Helical minibinder edits against a coral laminin G-like domain

This site posed a problem of mixed chemistry: aromatic and aliphatic side chains lay among charged groups and exposed backbone, spread over strands and loops. A binder had to cover greasy surface without stranding polar groups away from water. The target was the laminin G-like domain of the EGF and laminin G domain-containing protein from Acropora millepora.

Target sequence: PFTFSSDDSSFVCSVGGLSSANSLSGSFVFRTYKPSGVLLKQVDGGNGFELSYMEMDVQLKVIIRNSETLLNINYQNELTKINKGNWHYVTFNISQTSFELSVGSKRETRTPAVTLPSNFFKDGLTAGGFVGCMNELIINKQKCQPNAGSRIKNVEWSGC

Starting minibinder, 81 residues: HLSEAELAALAQAIEAGDMVGVLKFTARIEGLLENAEGGERAELERELLALQAALNIAFENNDRRERRERRRSGRHHHHHH

A model of the two together, with the target as the first chain:
Amino acid sequence: PFTFSSDDSSFVCSVGGLSSANSLSGSFVFRTYKPSGVLLKQVDGGNGFELSYMEMDVQLKVIIRNSETLLNINYQNELTKINKGNWHYVTFNISQTSFELSVGSKRETRTPAVTLPSNFFKDGLTAGGFVGCMNELIINKQKCQPNAGSRIKNVEWSGC
Amino acid sequence: HLSEAELAALAQAIEAGDMVGVLKFTARIEGLLENAEGGERAELERELLALQAALNIAFENNDRRERRERRRSGRHHHHHH
Repeated sequence: PFTFSSDDSSFVCSVGGLSSANSLSGSFVFRTYKPSGVLLKQVDGGNGFELSYMEMDVQLKVIIRNSETLLNINYQNELTKINKGNWHYVTFNISQTSFELSVGSKRETRTPAVTLPSNFFKDGLTAGGFVGCMNELIINKQKCQPNAGSRIKNVEWSGC
Repeated sequence: HLSEAELAALAQAIEAGDMVGVLKFTARIEGLLENAEGGERAELERELLALQAALNIAFENNDRRERRERRRSGRHHHHHH
């Protein structure tokens, strides 16, 4: 598990083959007591994606040439509220045919309005930008780990 | 709302520290709650709370297992300057 101790805590995730991939599928579990934060992101030159949360929402933003497509999952149930320290299972997918986000039992899907540019995905993505814990982070069927030479900023690789 | 087989799978997931495995049961209960009322809803809410507590146990087991695995596979360089 990864413990993120401050709002700017993050590490770069090493995923082989991502820069040549046609899609990105990801999953992880997280918990937090803070009202908002960034969970995962990869944004370069007006293209990329950002996964974030706030008190009652988890959002996936897909950005193509500075134009945003937003998927939002909203929770109104006190038992499932995002920032009460309970674990949440998040999955998402970004492909030529669909953008998908799920949190627990809830799912959102969008059809891309435009084709993803060539080389949309890069080999590194950032995990973090929130205070809390993340575990079981998997990107394109690979366990996400800091690569050699990656900077780890205020992140522990052990229990929360 | 879980069968005996599902309860056994849940117990195994908890002990193994398989958080995603436990969370799949949580998602199922959350799905059933969307249309539940009255006593059935109250029962499902109790089950969800129990699963949330089980997730904390699974996390502790996951963390304990990962710490043991790091020690066993340790790539320690024993040079200390």

All structures and binding effects described here were computed, not measured.

In the starting model, the binder's second helix laid Met19, Val20 and Leu23 across a patch including target Val29, Trp87 and Tyr89. Its third helix ran from target Leu79 past Trp87 to Pro1. Each mutant was made from, and compared with, the best design so far, called the working design.

Ala27Val, Leu55Ala and Arg68Ala together improved the modelled interface. Val27 reached target Ser105 as well as Gly104, and the smaller Ala55 still touched target Trp87. Position 68 had no steady contact either way. Binder Gln52 gained a hydrogen bond to the target Trp87 backbone, Asn56 bonded to target Arg31, and Lys24 met target Tyr89. Trimming position 55 may have let the helix settle closer, though no edit was isolated. All three were carried into the working design.

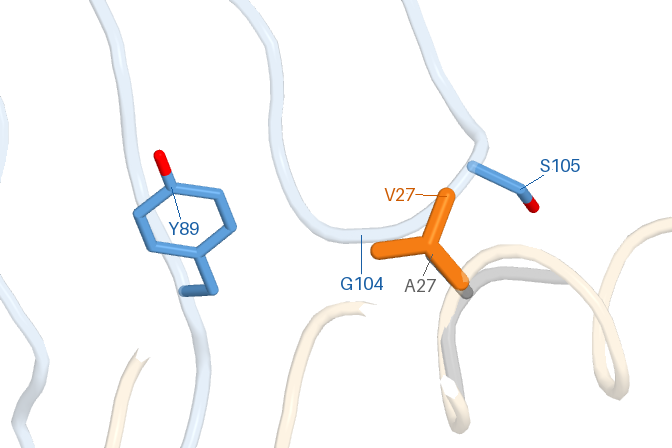
Ala27Val beside target Tyr89, Gly104 and Ser105, with the old side chain gray, the new one orange and target residues blue. In every panel, a dashed line is a polar contact in that particular model; the description keeps to bonds found in a majority of the models.

Asp18Thr with Val20Phe ranked lower. Threonine removed a negative charge from beside target Glu136, which would normally ease repulsion. Phe20 kept target Tyr89 and the backbone hydrogen bond to Glu136 but stopped packing against that glutamate, and binder Lys24 left Tyr89. The ring may have fitted less neatly than valine.

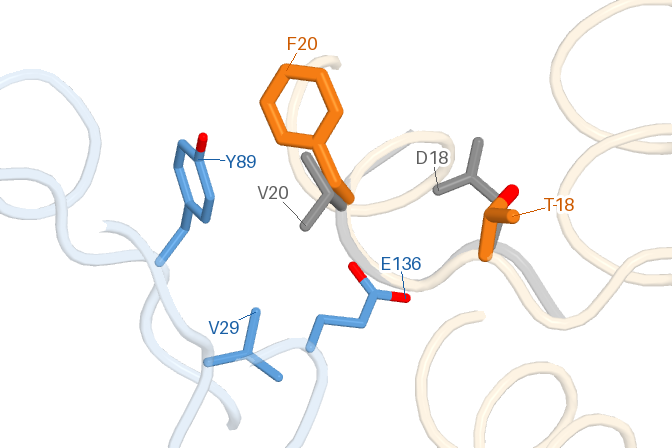
Val20Phe and Asp18Thr near target Val29, Tyr89 and Glu136.

The mutant with Asp18Asn, Val20Met and Glu66Arg was a poorer predicted binder. Asn18 made no steady contact. Met20 added target Val29, but the backbone bonds from binder positions 19 and 20 to target Glu136 disappeared, and Leu23 and Lys24 left target Tyr89. Reversing the charge at 66 also removed a salt bridge to target Lys143, a plausible part of the cost.

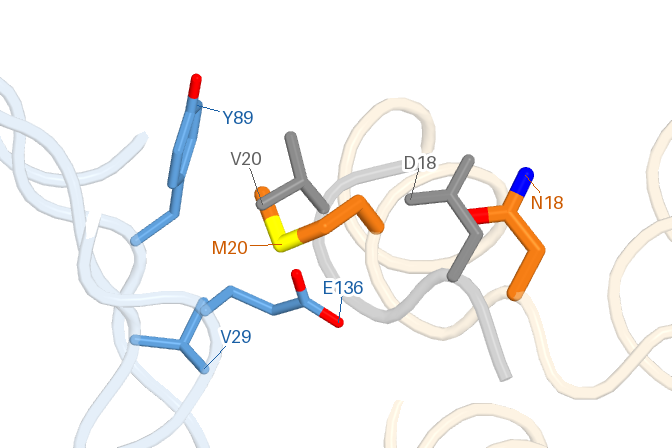
Val20Met and Asp18Asn near target Val29, Tyr89 and Glu136.

The calculation disfavored Glu30Asn with Asp63Tyr. From the second helix, Glu30 had hydrogen-bonded to target Tyr75 and the Ser105 backbone. Asparagine, probably too short for that, only grazed target Thr80 and Ser105. Tyr63 lay against target Pro1 and Ser158 as aspartate had, finding no new partner for its ring.

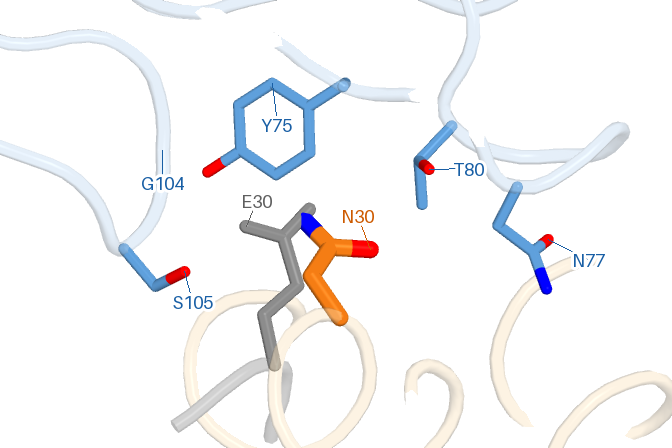
Glu30Asn with target Tyr75, Thr80 and Ser105.

Ala55Tyr plus Arg67Gln ranked far lower. Ala55 had rested on target Trp87 and Arg67 on target Ser158, but the mutant could not be placed reliably, so its contacts were unknown. Crowding between tyrosine and the tryptophan was one possible cause.

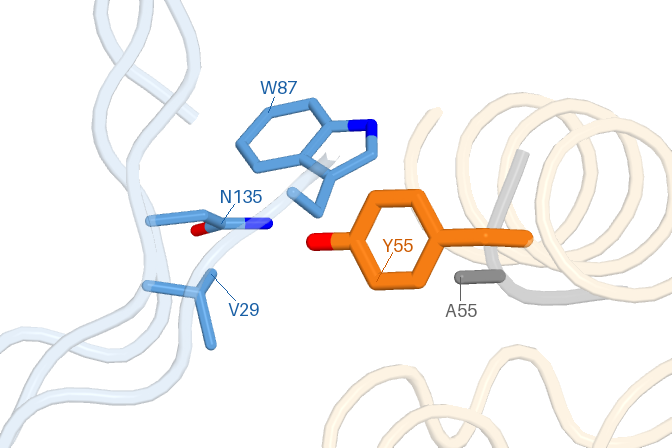
Ala55Tyr with target Val29, Trp87 and Asn135.

With Leu23Val and Glu30Asp, the modelled interface deteriorated. Val23 still touched target Val29, Trp87 and Tyr89, though it may have filled the patch less fully. Asp30 bonded to target Ser105 but lost the hydrogen bond to Tyr75, consistent with its shorter reach. Binder Arg70 also lost its bond to the target Trp157 backbone.

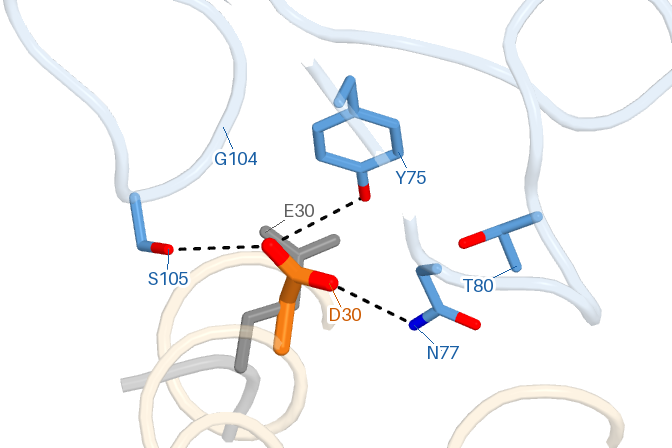
Glu30Asp with target Tyr75, Asn77 and Ser105.

Leu23Ala, Glu30Asp and Leu48Ile gave a much poorer predicted binder. No dependable bound arrangement emerged. Alanine would remove most of the side chain covering target Val29, Trp87 and Tyr89, a likely cost, although the edits facing target Tyr75 and Thr80 could have contributed.

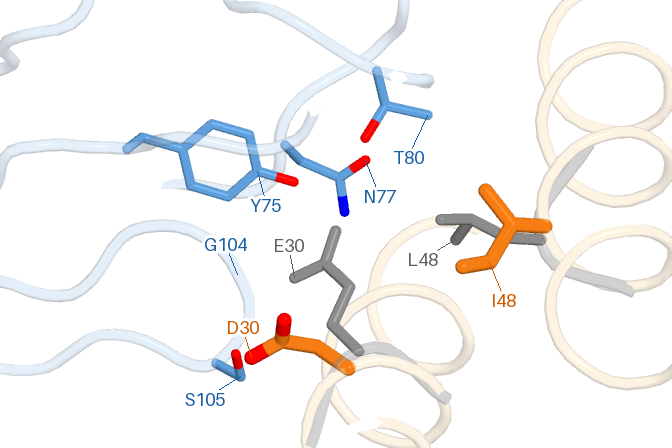
Glu30Asp and Leu48Ile, laid onto the working design's pose, near target Tyr75, Thr80 and Ser105.

Gln52Trp with Asp63Asn was disfavored by the calculation. Tryptophan added target Leu79 to the packing on Thr80 and Asn86, but gave up glutamine's hydrogen bond to the Trp87 backbone. Binder Ala55 also left target Trp87, and Asn63 only brushed target Pro1. The extra nonpolar surface apparently did not repay these losses.

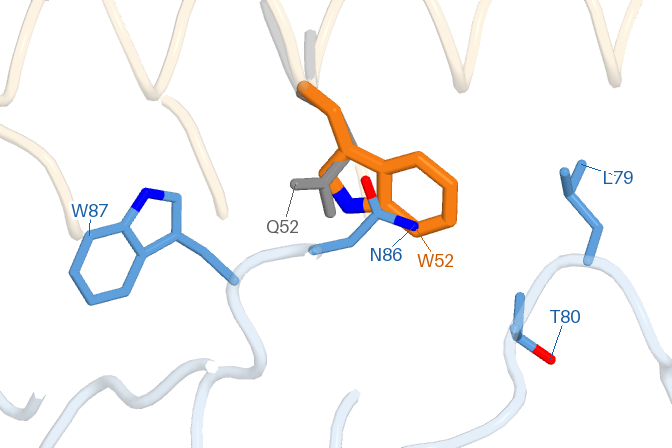
Gln52Trp among target Leu79, Thr80, Asn86 and Trp87.

The mutant carrying Leu48Ile and Glu66Leu ranked lower. Ile48 scarcely reached target Thr80, and Leu66 lost both target Pro1 and the salt bridge to Lys143, which an uncharged side chain cannot form. The distant backbone bonds from binder Met19 and Val20 to target Glu136 also vanished, suggesting a wider shift.

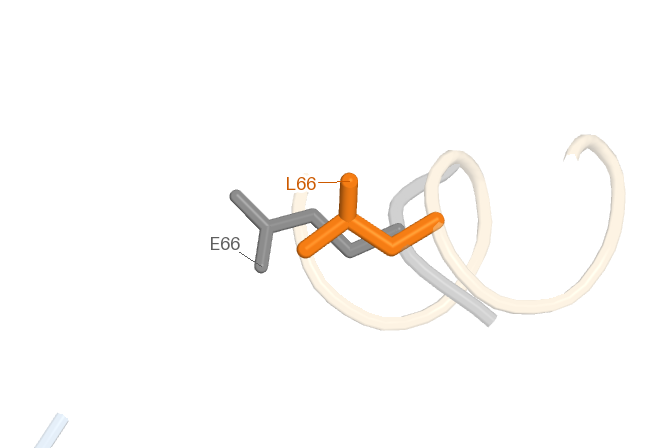
Glu66Leu, with the old binder laid onto the new pose and no target residue near enough to draw.

Leu23Ile and Glu45Asp made the modelled interface deteriorate sharply. Ile23 kept target Val29 and Trp87 but lost Tyr89, while Asp45 stayed on target Leu79. Binder Arg67 and Arg70 let go of target Ser158 and Trp157. Isoleucine has leucine's size but branches nearer the backbone, so shape may have mattered, though the contacts did not fully explain so large a drop.

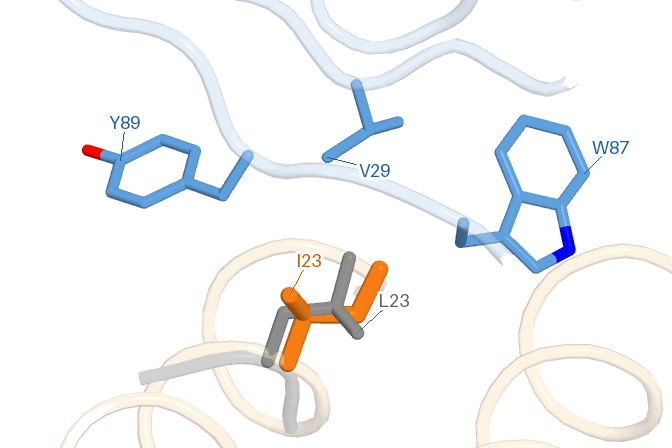
Leu23Ile against target Val29, Trp87 and Tyr89.

Combining Gln52Tyr, Ala55Leu and Phe59Asp produced a poorer predicted binder. Tyr52 exchanged the bond to the target Trp87 backbone for one to target Asn77, and Leu55 remained on Trp87. Asp59 hydrogen-bonded to target Asn135 and the Cys160 backbone, but lost phenylalanine's packing on Pro1 and Cys160. New polar bonds may not have offset placing a charge on a largely nonpolar surface.

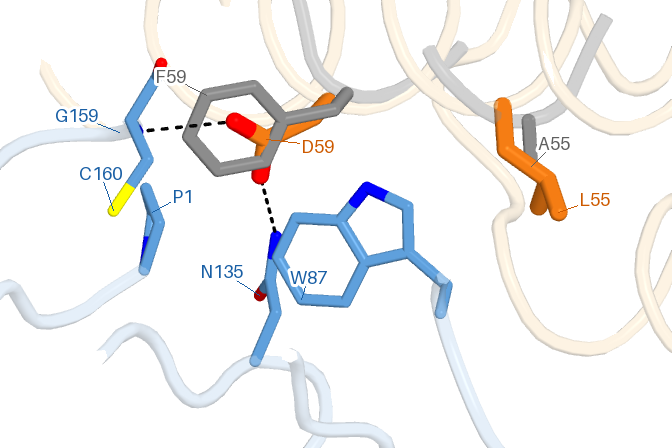
Phe59Asp and Ala55Leu near target Pro1, Trp87, Asn135 and Cys160.

The calculation strongly disfavored Ala55Pro, Asp63Glu and His80Val. Pro55 still touched target Trp87, Glu63 kept target Pro1 but not Ser158, and Val80 lost a faint contact with target Ile152. The backbone bonds to target Glu136 went as well. Proline lacks the amide hydrogen a helix needs, so distortion of the third helix was a reasonable suspicion.

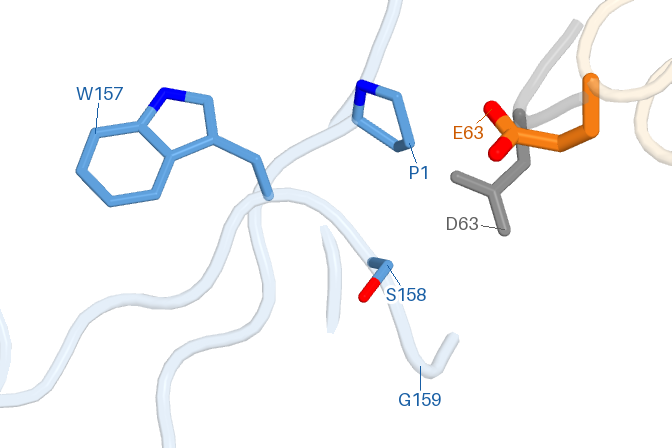
Asp63Glu near target Pro1, Trp157 and Ser158.

Val20Ala with Glu34Asp ranked lower. Ala20 retained target Tyr89 and its backbone bond to Glu136 but no longer packed against the glutamate. Asp34 preserved the salt bridge to target Lys106. Binder Ala55, Asn62 and Asp63 lost contacts too, so the shorter side chains may have altered how the binder sat.

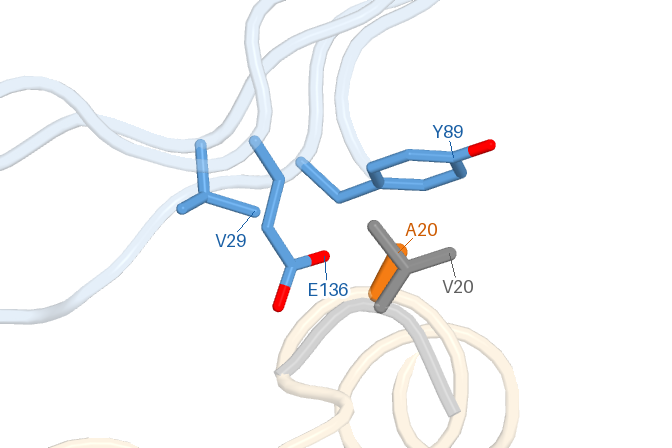
Val20Ala beside target Val29, Tyr89 and Glu136.

Glu30Asp paired with Gln52Ala was a far poorer predicted binder. Asp30 bonded to target Asn77 and Ser105 but left Tyr75. Ala52 could not bond to the target Trp87 backbone and hardly reached Thr80 or Asn86, and binder Asn56 lost target Arg31. Since Glu30Asp had also appeared in a milder setback, removing the glutamine probably added to the damage.

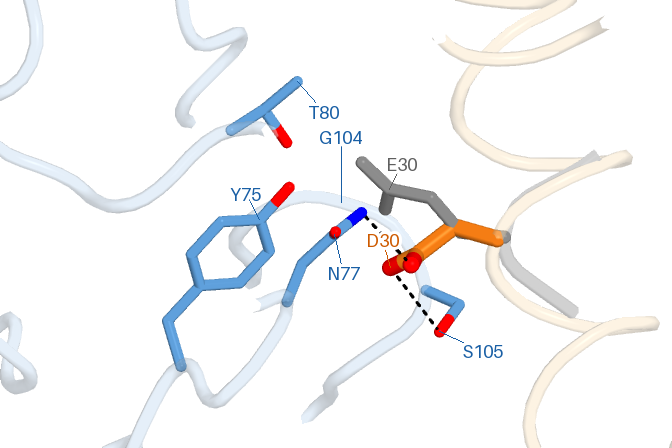
Glu30Asp among target Tyr75, Asn77 and Ser105.

After Val27Leu and Asp63Gly, the modelled interface deteriorated. The larger Leu27 touched the same target Gly104 and Ser105, while nearby binder Glu30 lost its bond to target Tyr75. Gly63 lost target Ser158 and nearly lost Pro1. Glycine may also have loosened the helix.

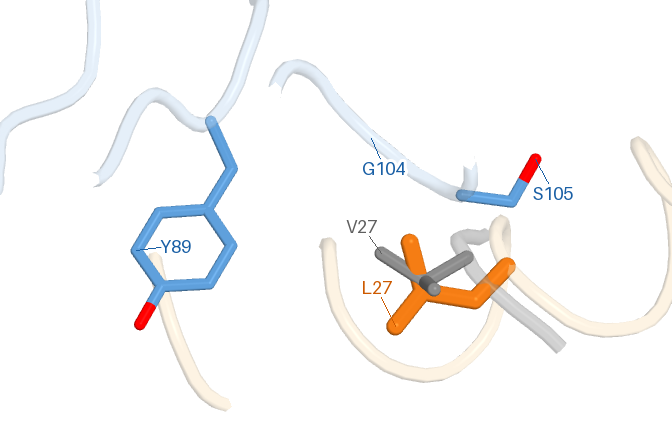
Val27Leu beside target Tyr89, Gly104 and Ser105.

Gly17Ala with Leu49Asn was disfavored by the calculation. Before and after, these positions only skimmed target Glu136 and Leu79, respectively, so their own contacts did not explain the result. Elsewhere, binder Phe59 gained target Asn135, while Glu30, Leu48 and Arg67 lost interactions, perhaps through a change in the binder's own packing.

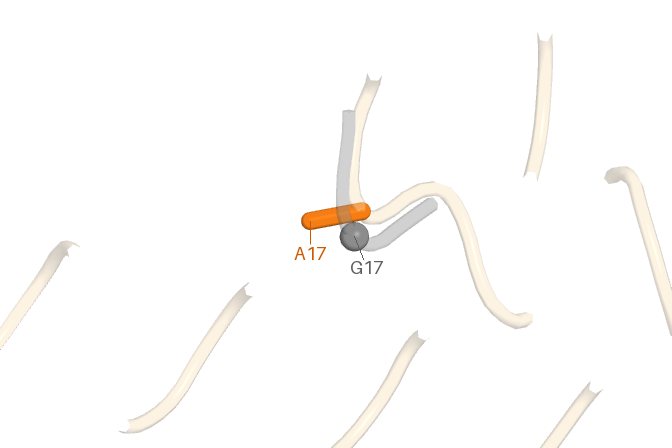
Gly17Ala, with no target residue close enough to show.

Gln52Trp with His80Met ranked lower. Trp52 again gained target Leu79 at the expense of the Trp87 backbone bond, and binder Ala55 again left Trp87. Met80 had no steady contact where histidine had had only a faint one. The repeated pattern suggested that glutamine's amide suited this spot better than a large ring.

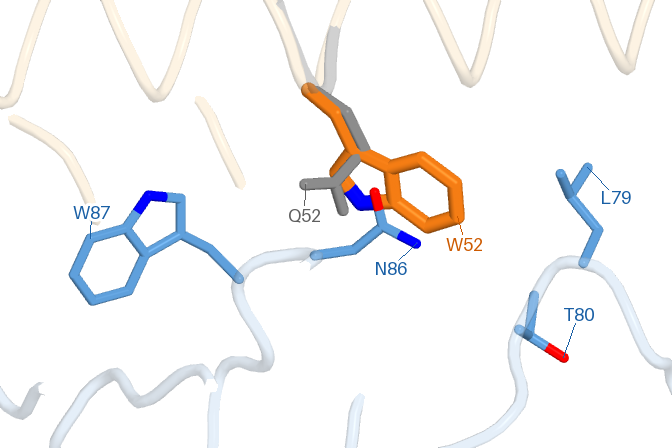
Gln52Trp with target Leu79, Thr80, Asn86 and Trp87.

Val27Ala with His77Phe gave a better predicted binder. Ala27 kept target Gly104 and Ser105. In the binder's tail, Phe77 settled against target Trp157, whereas histidine had had no steady partner. Binder Glu30 gained target Thr80, Leu48 gained target Leu79, and Gln52 bonded to the Leu79 backbone. Binder Asp18 no longer sat near target Glu136, although the backbone bonds to that glutamate were lost. The aromatic pairing was a plausible source of the gain, but neither edit was tested alone. Both were kept.

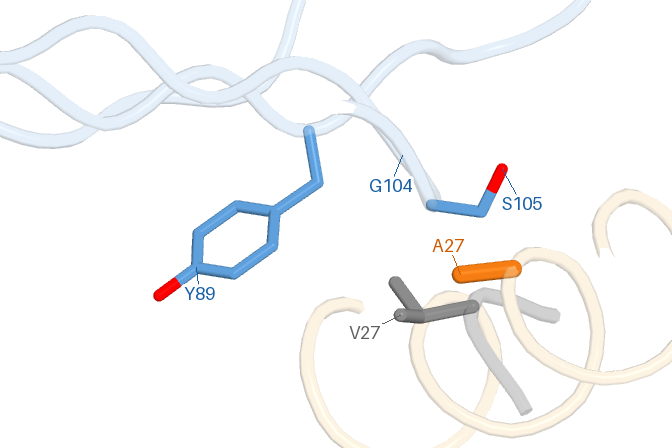
Val27Ala beside target Tyr89, Gly104 and Ser105.

That mutant was the best overall, ranking far higher than the start with a confidently predicted interface. With position 27 back at alanine, its net edits were Leu55Ala, Arg68Ala and His77Phe.

Final sequence: HLSEAELAALAQAIEAGDMVGVLKFTARIEGLLENAEGGERAELERELLALQAAANIAFENNDRRERAERRRSGRHFHHHH

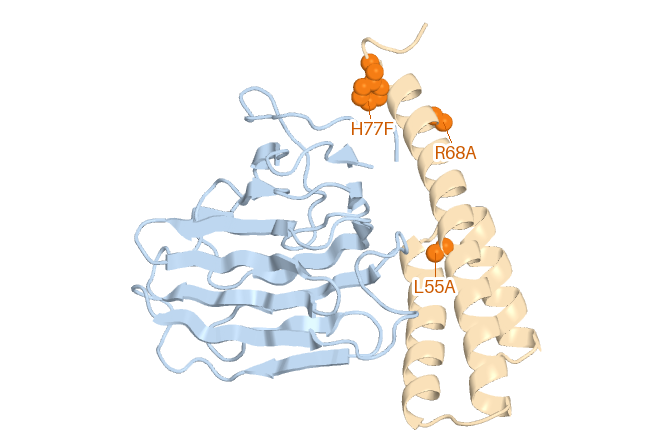
The final complex, with the target pale blue, the binder pale orange and side chains differing from the start as orange spheres.

The predictions favored a nonpolar core of binder Met19, Val20, Leu23 and Phe59 over target Val29, Trp87 and Tyr89, with small side chains at 27 and 55 and an aromatic at 77 for target Trp157. Around it, they favored hydrogen-bonding amides at binder 52, 56 and 62, glutamate's length at 30, and acids at 34 and 66 facing target Lys106 and Lys143. Because edits always came in groups, the warnings were inferences: avoid shrinking or rebranching binder Leu23, resizing Val20, shortening Glu30, replacing Gln52 with a ring or alanine, putting tyrosine or proline at 55, placing an acid at 59, or removing the acid at 66.